# Mutating a minibinder against a Desulfovibrio universal stress protein

The binder covered a largely hydrophobic surface of a Desulfovibrio universal stress protein, formed by a helix face, neighboring strands and the N-terminus, with basic side chains along one edge. All structures and outcomes here were computed rather than measured, with effects on binding inferred from models of the complex.

Target sequence: MTFDDILVPVDGSEASLAAARHARALAEAFGGRVTLVHVVPNAAYLVGDAIIVPPLLLNELDENGKVVMEKARAVFQGFSGELAEETLHGDPGAAVSALAKERGCTLVIMGRRGLGGLAGLLLGSVSNYVLHNTACPTLIVKETGFAGV

Starting binder, 66 residues: SEEEFRKSGVPFETAQAIRFFREMKRRGSTKSPDQLVDDFIAQYVDEPVGAKARELLVSMAERIFA

Folding the sequences together gives this model.
Amino acid sequence: MTFDDILVPVDGSEASLAAARHARALAEAFGGRVTLVHVVPNAAYLVGDAIIVPPLLLNELDENGKVVMEKARAVFQGFSGELAEETLHGDPGAAVSALAKERGCTLVIMGRRGLGGLAGLLLGSVSNYVLHNTACPTLIVKETGFAGV
Amino acid sequence: SEEEFRKSGVPFETAQAIRFFREMKRRGSTKSPDQLVDDFIAQYVDEPVGAKARELLVSMAERIFA
């Protein structure tokens, strides 16, 4: 298992911030690059076969994406290694899996569940998709796990 | 699925594992990476460690002792 290019999906949840802390610890110890990725979800599928996204909702999702990335970036305050940030639009699972392939990422670290996850579920829909559809190794962290430095 | 999460979950603090392996190197340990990982798990981890999480620990120990 190599740590040279670590991809961290973030959505503002505590589990995603914990994943970022794990990635920071690895990158600080071993010199790897970390890429933070946030996917602004499309609501496009909501209306049958028509792609319709209300302009006001799209603006709110984009502004929330900036806040999410700011919180994730704050985990890396004082980090001296290579940190990249990517904001994508689309289906979160598919977008993360495609970026991992495109960038040649060697490891994905992500939270067990996102902001909308139900307490009784072991995996969120995004983490489950990435585990089954991404070629590189994927590690799952809990929101109660602290990897901090 | 639950089995996939168990295989891919990280039931330990990565920073704690790094500190443990660095301490063992500083003390001049001659244990193999696998033995060091067994010692870390026995001392710090309360949950079963799946194959992917164990591979992470072994990789960290190998790099620190290289």
């Amino acid at each position: 298992m190599t740590f040279d290019d670590i991809l961290v999906p973030v959505d503002g949840s505590e589990a995603s911030l914990a994943a970022a802390r794990h990635a920071r610890a690895l990158a600080e110890a071993f010199g790897g690059r970390v890429t933070l990725v946030h996917v602004v979800p499309n609501a496009a599928y909501l209306v049958g076969d028509a792609i319709i996204v209300p302009p006001l909702l799209l603006n709110e999702l984009d502004e929330n994406g900036k806040v999410v990335m700011e919180k994730a970036r704050a985990v890396f305050q004082g980090f001296s290694g290579e940190l990249a940030e990517e904001t994508l639009h689309g289906d979160p699972g598919a977008a993360v899996s495609a970026l991992a392939k495109e960038r040649g990422c060697t490891l994905v670290i992500m939270g067990r569940r996102g902001l909308g996850g139900l307490a009784g579920l072991l995996l969120g829909s995004v983490s489950n998709y990435v585990l089954h559809n991404t070629a590189c190794p994927t590690l799952i962290v809990k929101e109660t796990g602290f990897a901090g430095v | 699925s639950e089995e996939e999460f168990r295989k891919s979950g990280v039931p330990f603090e990565t920073a704690q594992a790094i500190r443990f392996f660095r301490e063992m190197k500083r003390r001049g340990s001659t244990k193999s990476p696998d033995q060091l990982v067994d010692d870390f798990i026995a001392q710090y981890v309360d949950e079963p460690v799946g194959a992917k999480a164990r591979e992470l620990l072994v990789s960290m120990a190998e790099r620190i002792f290289a």

At the outset, the binder's second and fourth helices lay against target Met1, Phe3, His22, Ala25, Leu26, Ala29, Phe30 and Leu139. Binder Ser8 and Val10 made backbone hydrogen bonds to target Ile140. Each variant was compared with the working design, the best one up to that point.

## E13K, E47N and L56Y

This combination was predicted to be strongly deleterious, and no reliable complex emerged. Binder loop residues Glu13 and Glu47 had respectively touched target Phe146 and formed a salt bridge with Lys142. Leu56, in the fourth helix, had packed against target Met1, Phe3, Leu26 and Leu139. The effects of charge and bulk could not be separated.

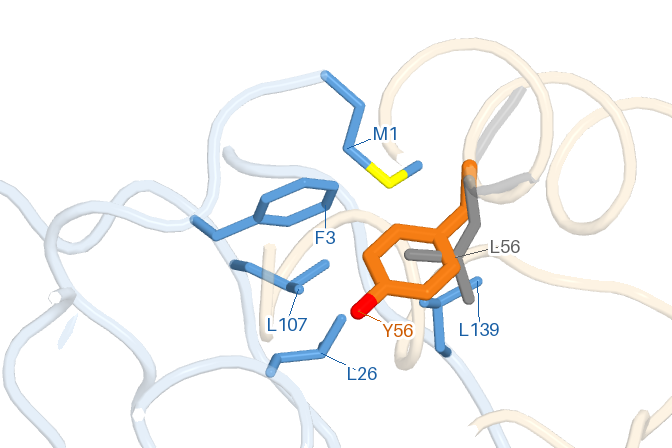
L56Y overlaid on the earlier pose near target Met1, Phe3, Leu26 and Leu139, with the old side chain gray, the new one orange and target residues blue. Here and below, any dashes link polar atoms that lie close in one sampled model; the text follows the consensus of the predictions, so the two can differ.

## E2V, E55V and M60L

Together these mutations were predicted to be neutral, and they were not kept. Binder Val2 still touched target Leu122. In the fourth helix, Val55 packed on target Met1 but could not hydrogen-bond to its backbone as Glu55 had, while Leu60 retained Phe3 and Phe30 but lost Leu26. Binder Ser59 also lost its hydrogen bond to Met1, suggesting that these polar contacts were dispensable here.

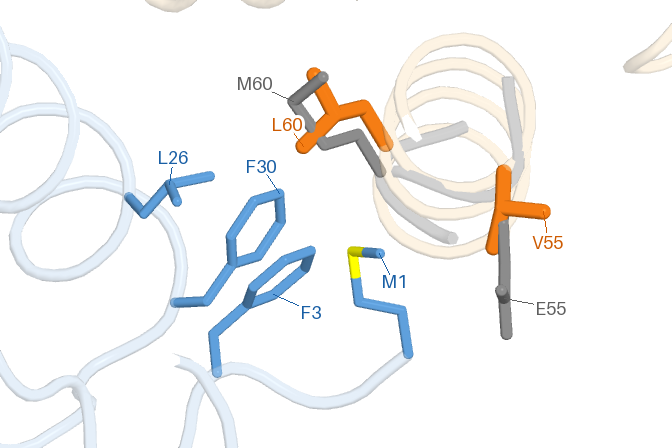
M60L and E55V beside target Met1, Phe3, Leu26 and Phe30.

## L56G

L56G alone was expected to reduce affinity sharply. Where leucine had filled the space among target Met1, Phe3, Leu26 and Leu139, glycine only grazed the first two. The binder shifted, and its Arg63 lost contact with target Phe3. Removing the side chain probably left a hydrophobic cavity, and glycine may also have weakened the helix.

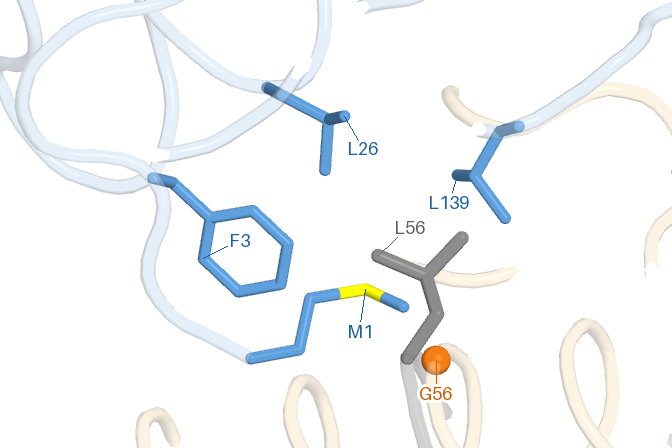
L56G among target Met1, Phe3, Leu26 and Leu139.

## E4I, A15L and L56G

The variant ranked far worse and had no dependable binding pose. Binder Glu4, in the first helix, had rested on target His132, and Ala15, in the second, had brushed Ala25. L56G could have accounted for much of the decline, leaving the other two mutations unresolved.

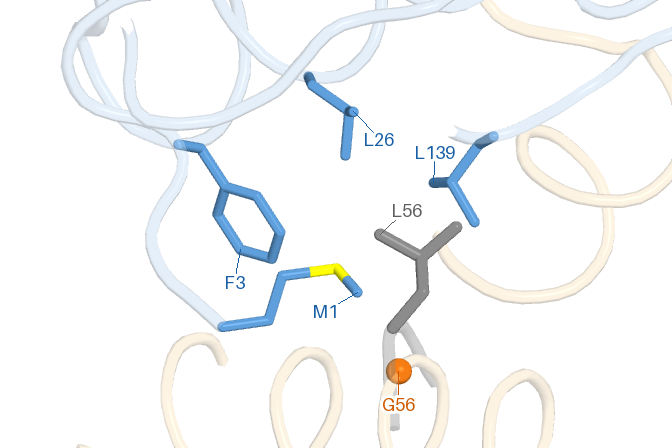
L56G superimposed on the earlier pose, with target Met1, Phe3, Leu26 and Leu139.

## S8M, E13F and R63I

These three were computed to be highly unfavorable, and the binder could not be placed reliably. Its Ser8 had bonded to target Ile140 through the backbone, Glu13 had touched Phe146, and Arg63 had lain against Phe3 and Phe30. Arginine's long, flexible chain may suit those rings better than a branched isoleucine, although that mutation was not isolated.

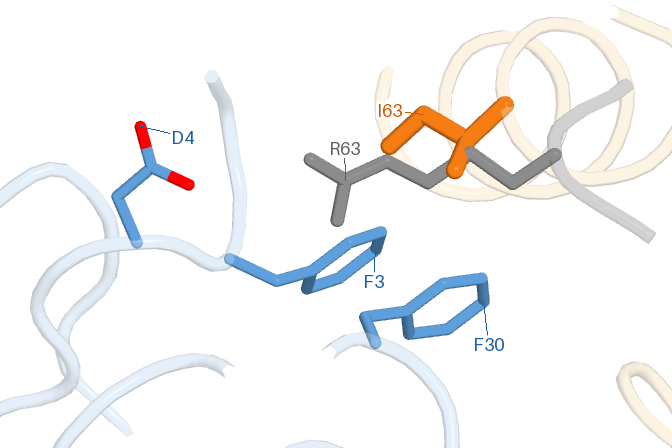
R63I near target Phe3, Asp4 and Phe30.

## V10I

V10I was expected to enhance affinity and entered the working design. This binder loop residue kept its backbone hydrogen bond to target Ile140 and its packing against Leu139 and Val141, and now also reached His22. The extra carbon plausibly filled space between the target's strand and helix without disturbing the backbone pairing.

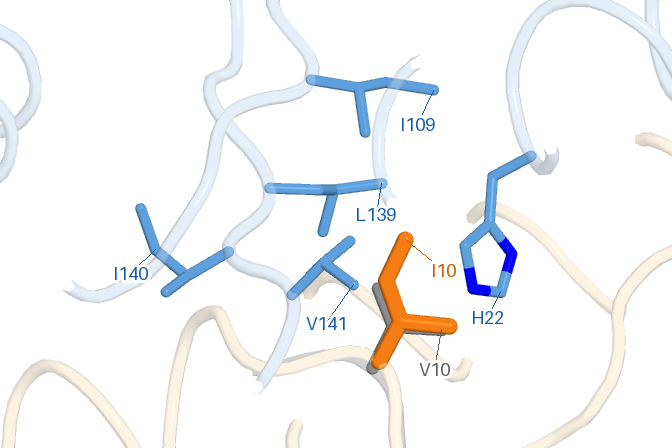
V10I with target His22, Ile109, Leu139, Ile140 and Val141.

## E4D

Shortening binder Glu4 was predicted to be harmless but brought no advantage, so glutamate stayed. In the working design it hydrogen-bonded to target His132, and aspartate did the same. Either carboxylate apparently could reach the histidine.

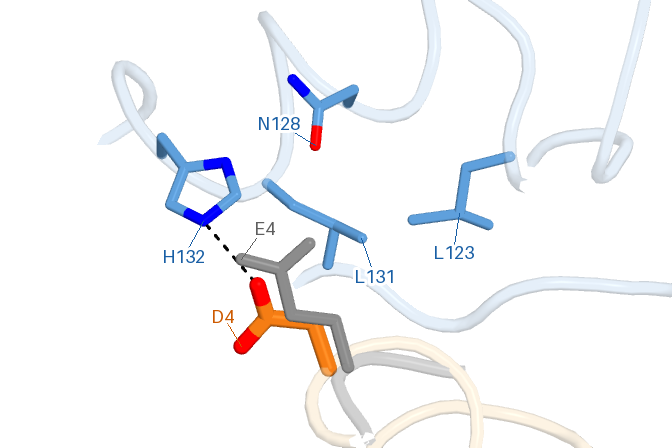
E4D near target Leu123, Asn128, Leu131 and His132.

## E47K

This charge reversal ranked about level with the working design and was not adopted. The binder's salt bridge to target Lys142 gave way to two nearby positive charges, while binder Lys52 gained contact with target Leu139. The bridge may have contributed little, as is common for ion pairs exposed to water.

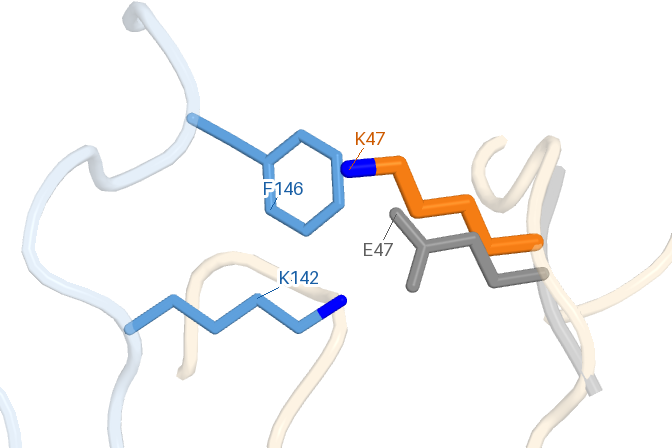
E47K beside target Lys142 and Phe146.

## I10R, E13K and E47K

The three basic replacements were predicted to be very harmful, leaving no credible pose. Since E47K alone had been tolerated, suspicion fell on the other two. I10R put a charge where isoleucine had packed against target His22, Leu139 and Val141, and E13K reversed the charge beside Phe146.

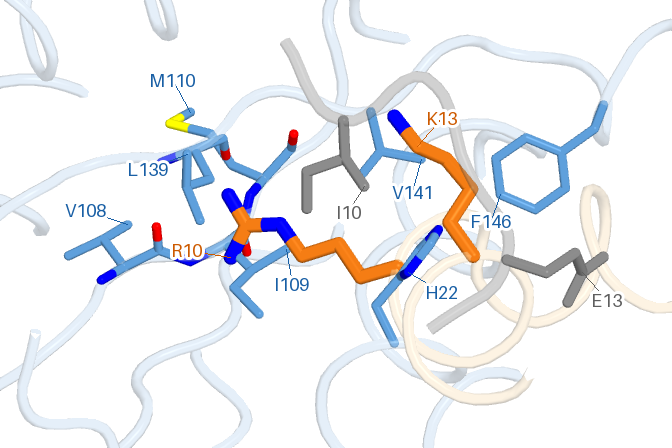
I10R and E13K overlaid on the earlier pose near target His22, Leu139, Val141 and Phe146.

## E2A, F5T and F12R

This variant ranked much worse, with no trustworthy model of the complex. Binder Phe5, in the first helix, had packed against target Arg112, Ile140 and Lys142, while Glu2 had touched Leu122 and Phe12 had skimmed His22 and Phe146. Threonine offered neither a ring nor a complementary charge for Arg112. Replacing Phe12 might also have disturbed the binder's own fold.

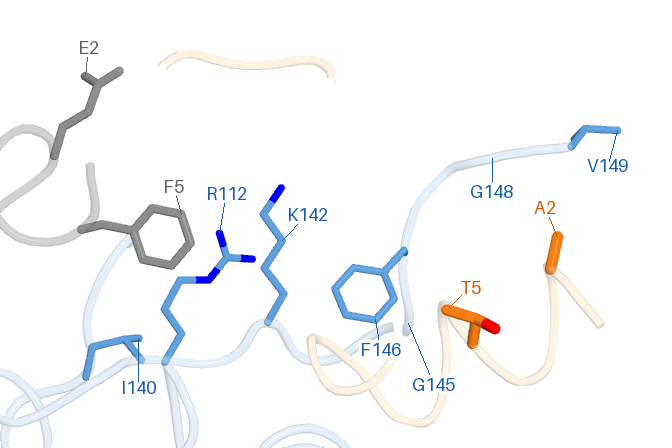
F5T and E2A superimposed on the earlier pose, with target Arg112, Ile140, Lys142 and Phe146.

## F5E, L56Y and I64V

The trio was computed to be favorable, and all three were carried forward. Binder Glu5 gave up phenylalanine's contacts with target Ile140 and Lys142 but formed a salt bridge to Arg112. Tyr56 met the same four target residues as leucine, and Val64, also in the fourth helix, stayed on Phe30.

Elsewhere, binder Ile18 gained target Leu26 and Lys52 gained Leu139, while Ile10 lost His22 and Val141 and Glu4 lost its hydrogen bond. Charge pairing and fuller packing were both plausible contributors, but no mutation could be credited alone. Tyrosine's presence here suggested that the first variant's decline depended on its accompanying mutations or sequence background.

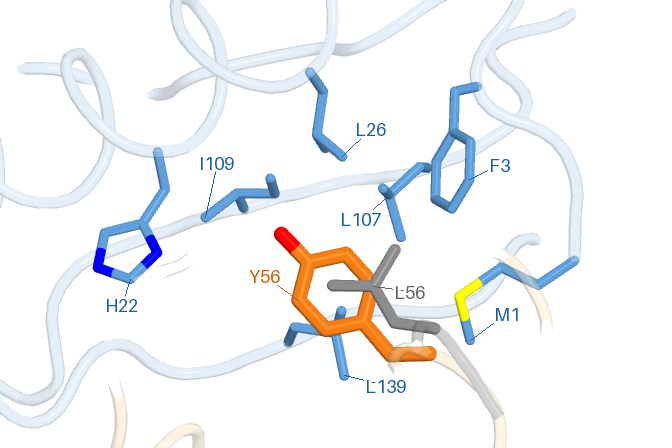
L56Y among target Met1, Phe3, His22, Leu26 and Leu139.

## R22Y

On its own, R22Y was predicted to be severely deleterious, and no reliable pose remained. Binder Arg22, in the second helix, had touched only target Ala29. That modest contact did not explain so large an effect, though a rigid ring might have fitted poorly there.

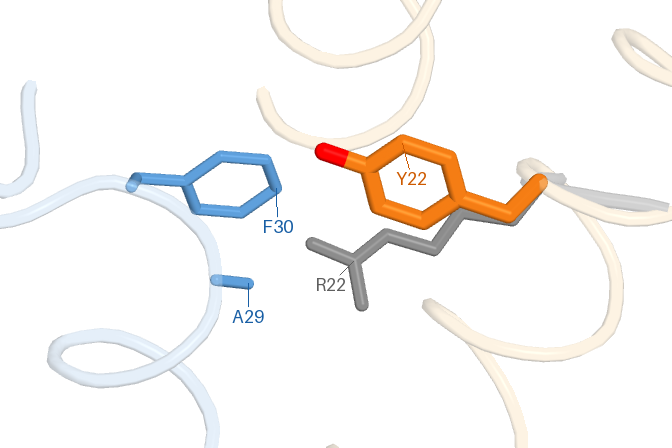
R22Y overlaid on the earlier pose beside target Ala29 and Phe30.

## E4T, E5D and F12I

A large reduction in affinity was expected from this set, whose placement on the target was uncertain. Binder Glu4 had rested on target His132, and Phe12 had only grazed His22. Aspartate preserved the charge at position 5 but may have been too short to pair with target Arg112. Losing the Phe12 ring was another possible cause.

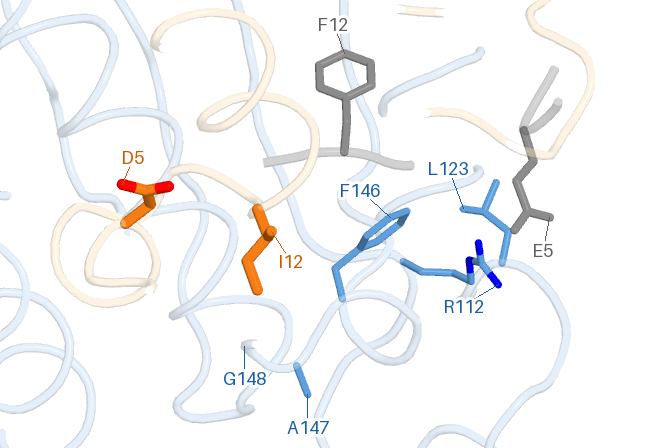
F12I and E5D superimposed on the earlier pose near target Arg112, Leu123 and Phe146.

## G9L, Y56L and R63Q

These mutations were computed to be strongly unfavorable and yielded no convincing complex. Leucine had served at position 56 before, which made the others likelier causes. Binder Gly9 lay between the two residues bonded to target Ile140, where leucine might have distorted the loop. Arg63 had packed on target Phe3 and Phe30 and hydrogen-bonded to the Phe30 backbone, perhaps beyond glutamine's reach.

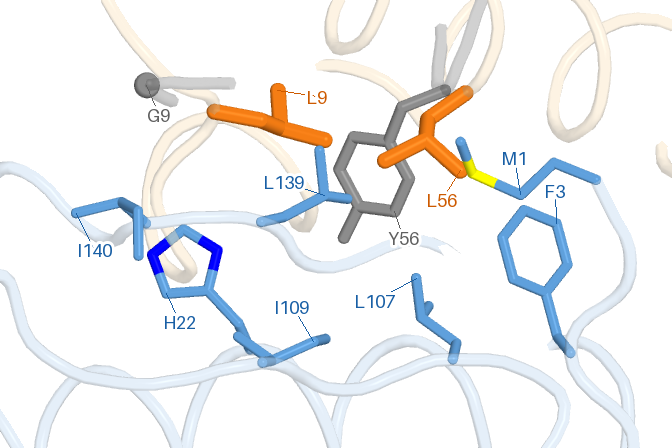
Y56L and G9L overlaid on the earlier pose, with target Met1, Phe3, Leu139 and Ile140.

## E2D, E13R and K52P

The combination ranked far worse, without a dependable pose. Binder Glu2 had made no consistent contact and Glu13 had merely brushed target His22, whereas Lys52 had packed on Met1 and Leu139. Proline could have removed that packing and distorted the fourth helix, although E13R was not excluded.

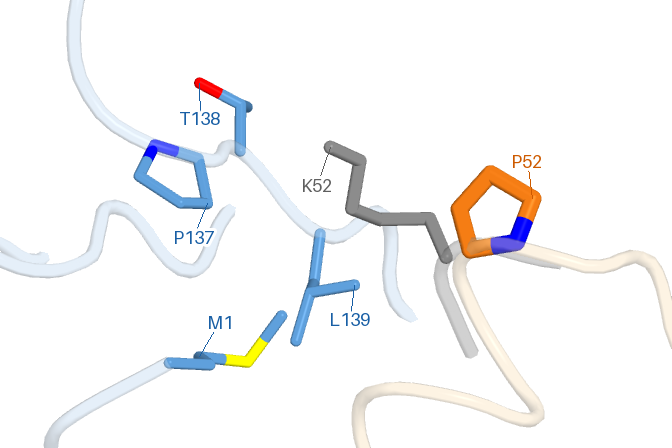
K52P superimposed on the earlier pose near target Met1, Pro137, Thr138 and Leu139.

## Y44H

Y44H was predicted to be neutral and was not retained. Neither side chain at this position in the binder's third helix made lasting contact with the target, consistent with the unchanged outcome.

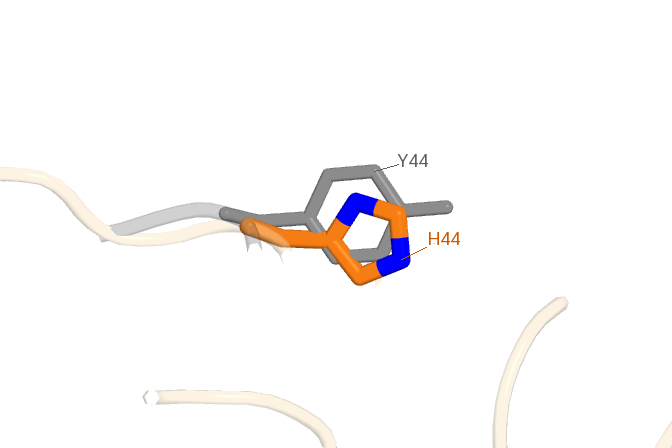
Y44H, with no target residue close enough to be drawn.

## The resulting design

The best design carried F5E, V10I, L56Y and I64V. It ranked far better than the starting binder, and its interface was predicted with confidence.

Final sequence: SEEEERKSGIPFETAQAIRFFREMKRRGSTKSPDQLVDDFIAQYVDEPVGAKAREYLVSMAERVFA

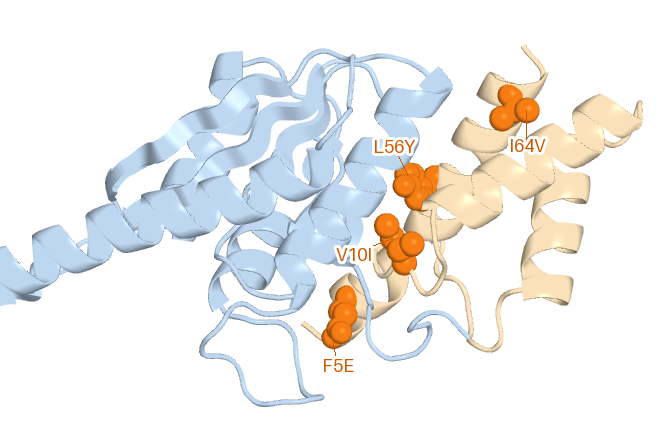
The final complex, with the target pale blue, the binder pale orange and the mutated side chains as orange spheres.

## What the predictions favor on this target

The predictions favored a large hydrophobic side chain at binder position 56, leucine or tyrosine, against target Met1, Phe3, Leu26 and Leu139. Around it, binder Thr14, Ile18, Met60, Arg63 and Val64 covered the target helix from His22 to Phe30. At the strand edge, positions 8 and 10 supplied backbone hydrogen bonds to target Ile140, with isoleucine preferred to valine at 10.

Glutamate at binder position 5 complemented target Arg112, though its benefit was never isolated. Position 4 accepted either acid, and the salt bridge from position 47 appeared optional.

The clearest things to avoid were glycine at 56 and tyrosine at 22. Arginine at 10, proline at 52 and replacements of binder Gly9, Phe12, Glu13 or Arg63 appeared only in poorly ranked combinations, so they warrant caution, but their individual effects remained unknown.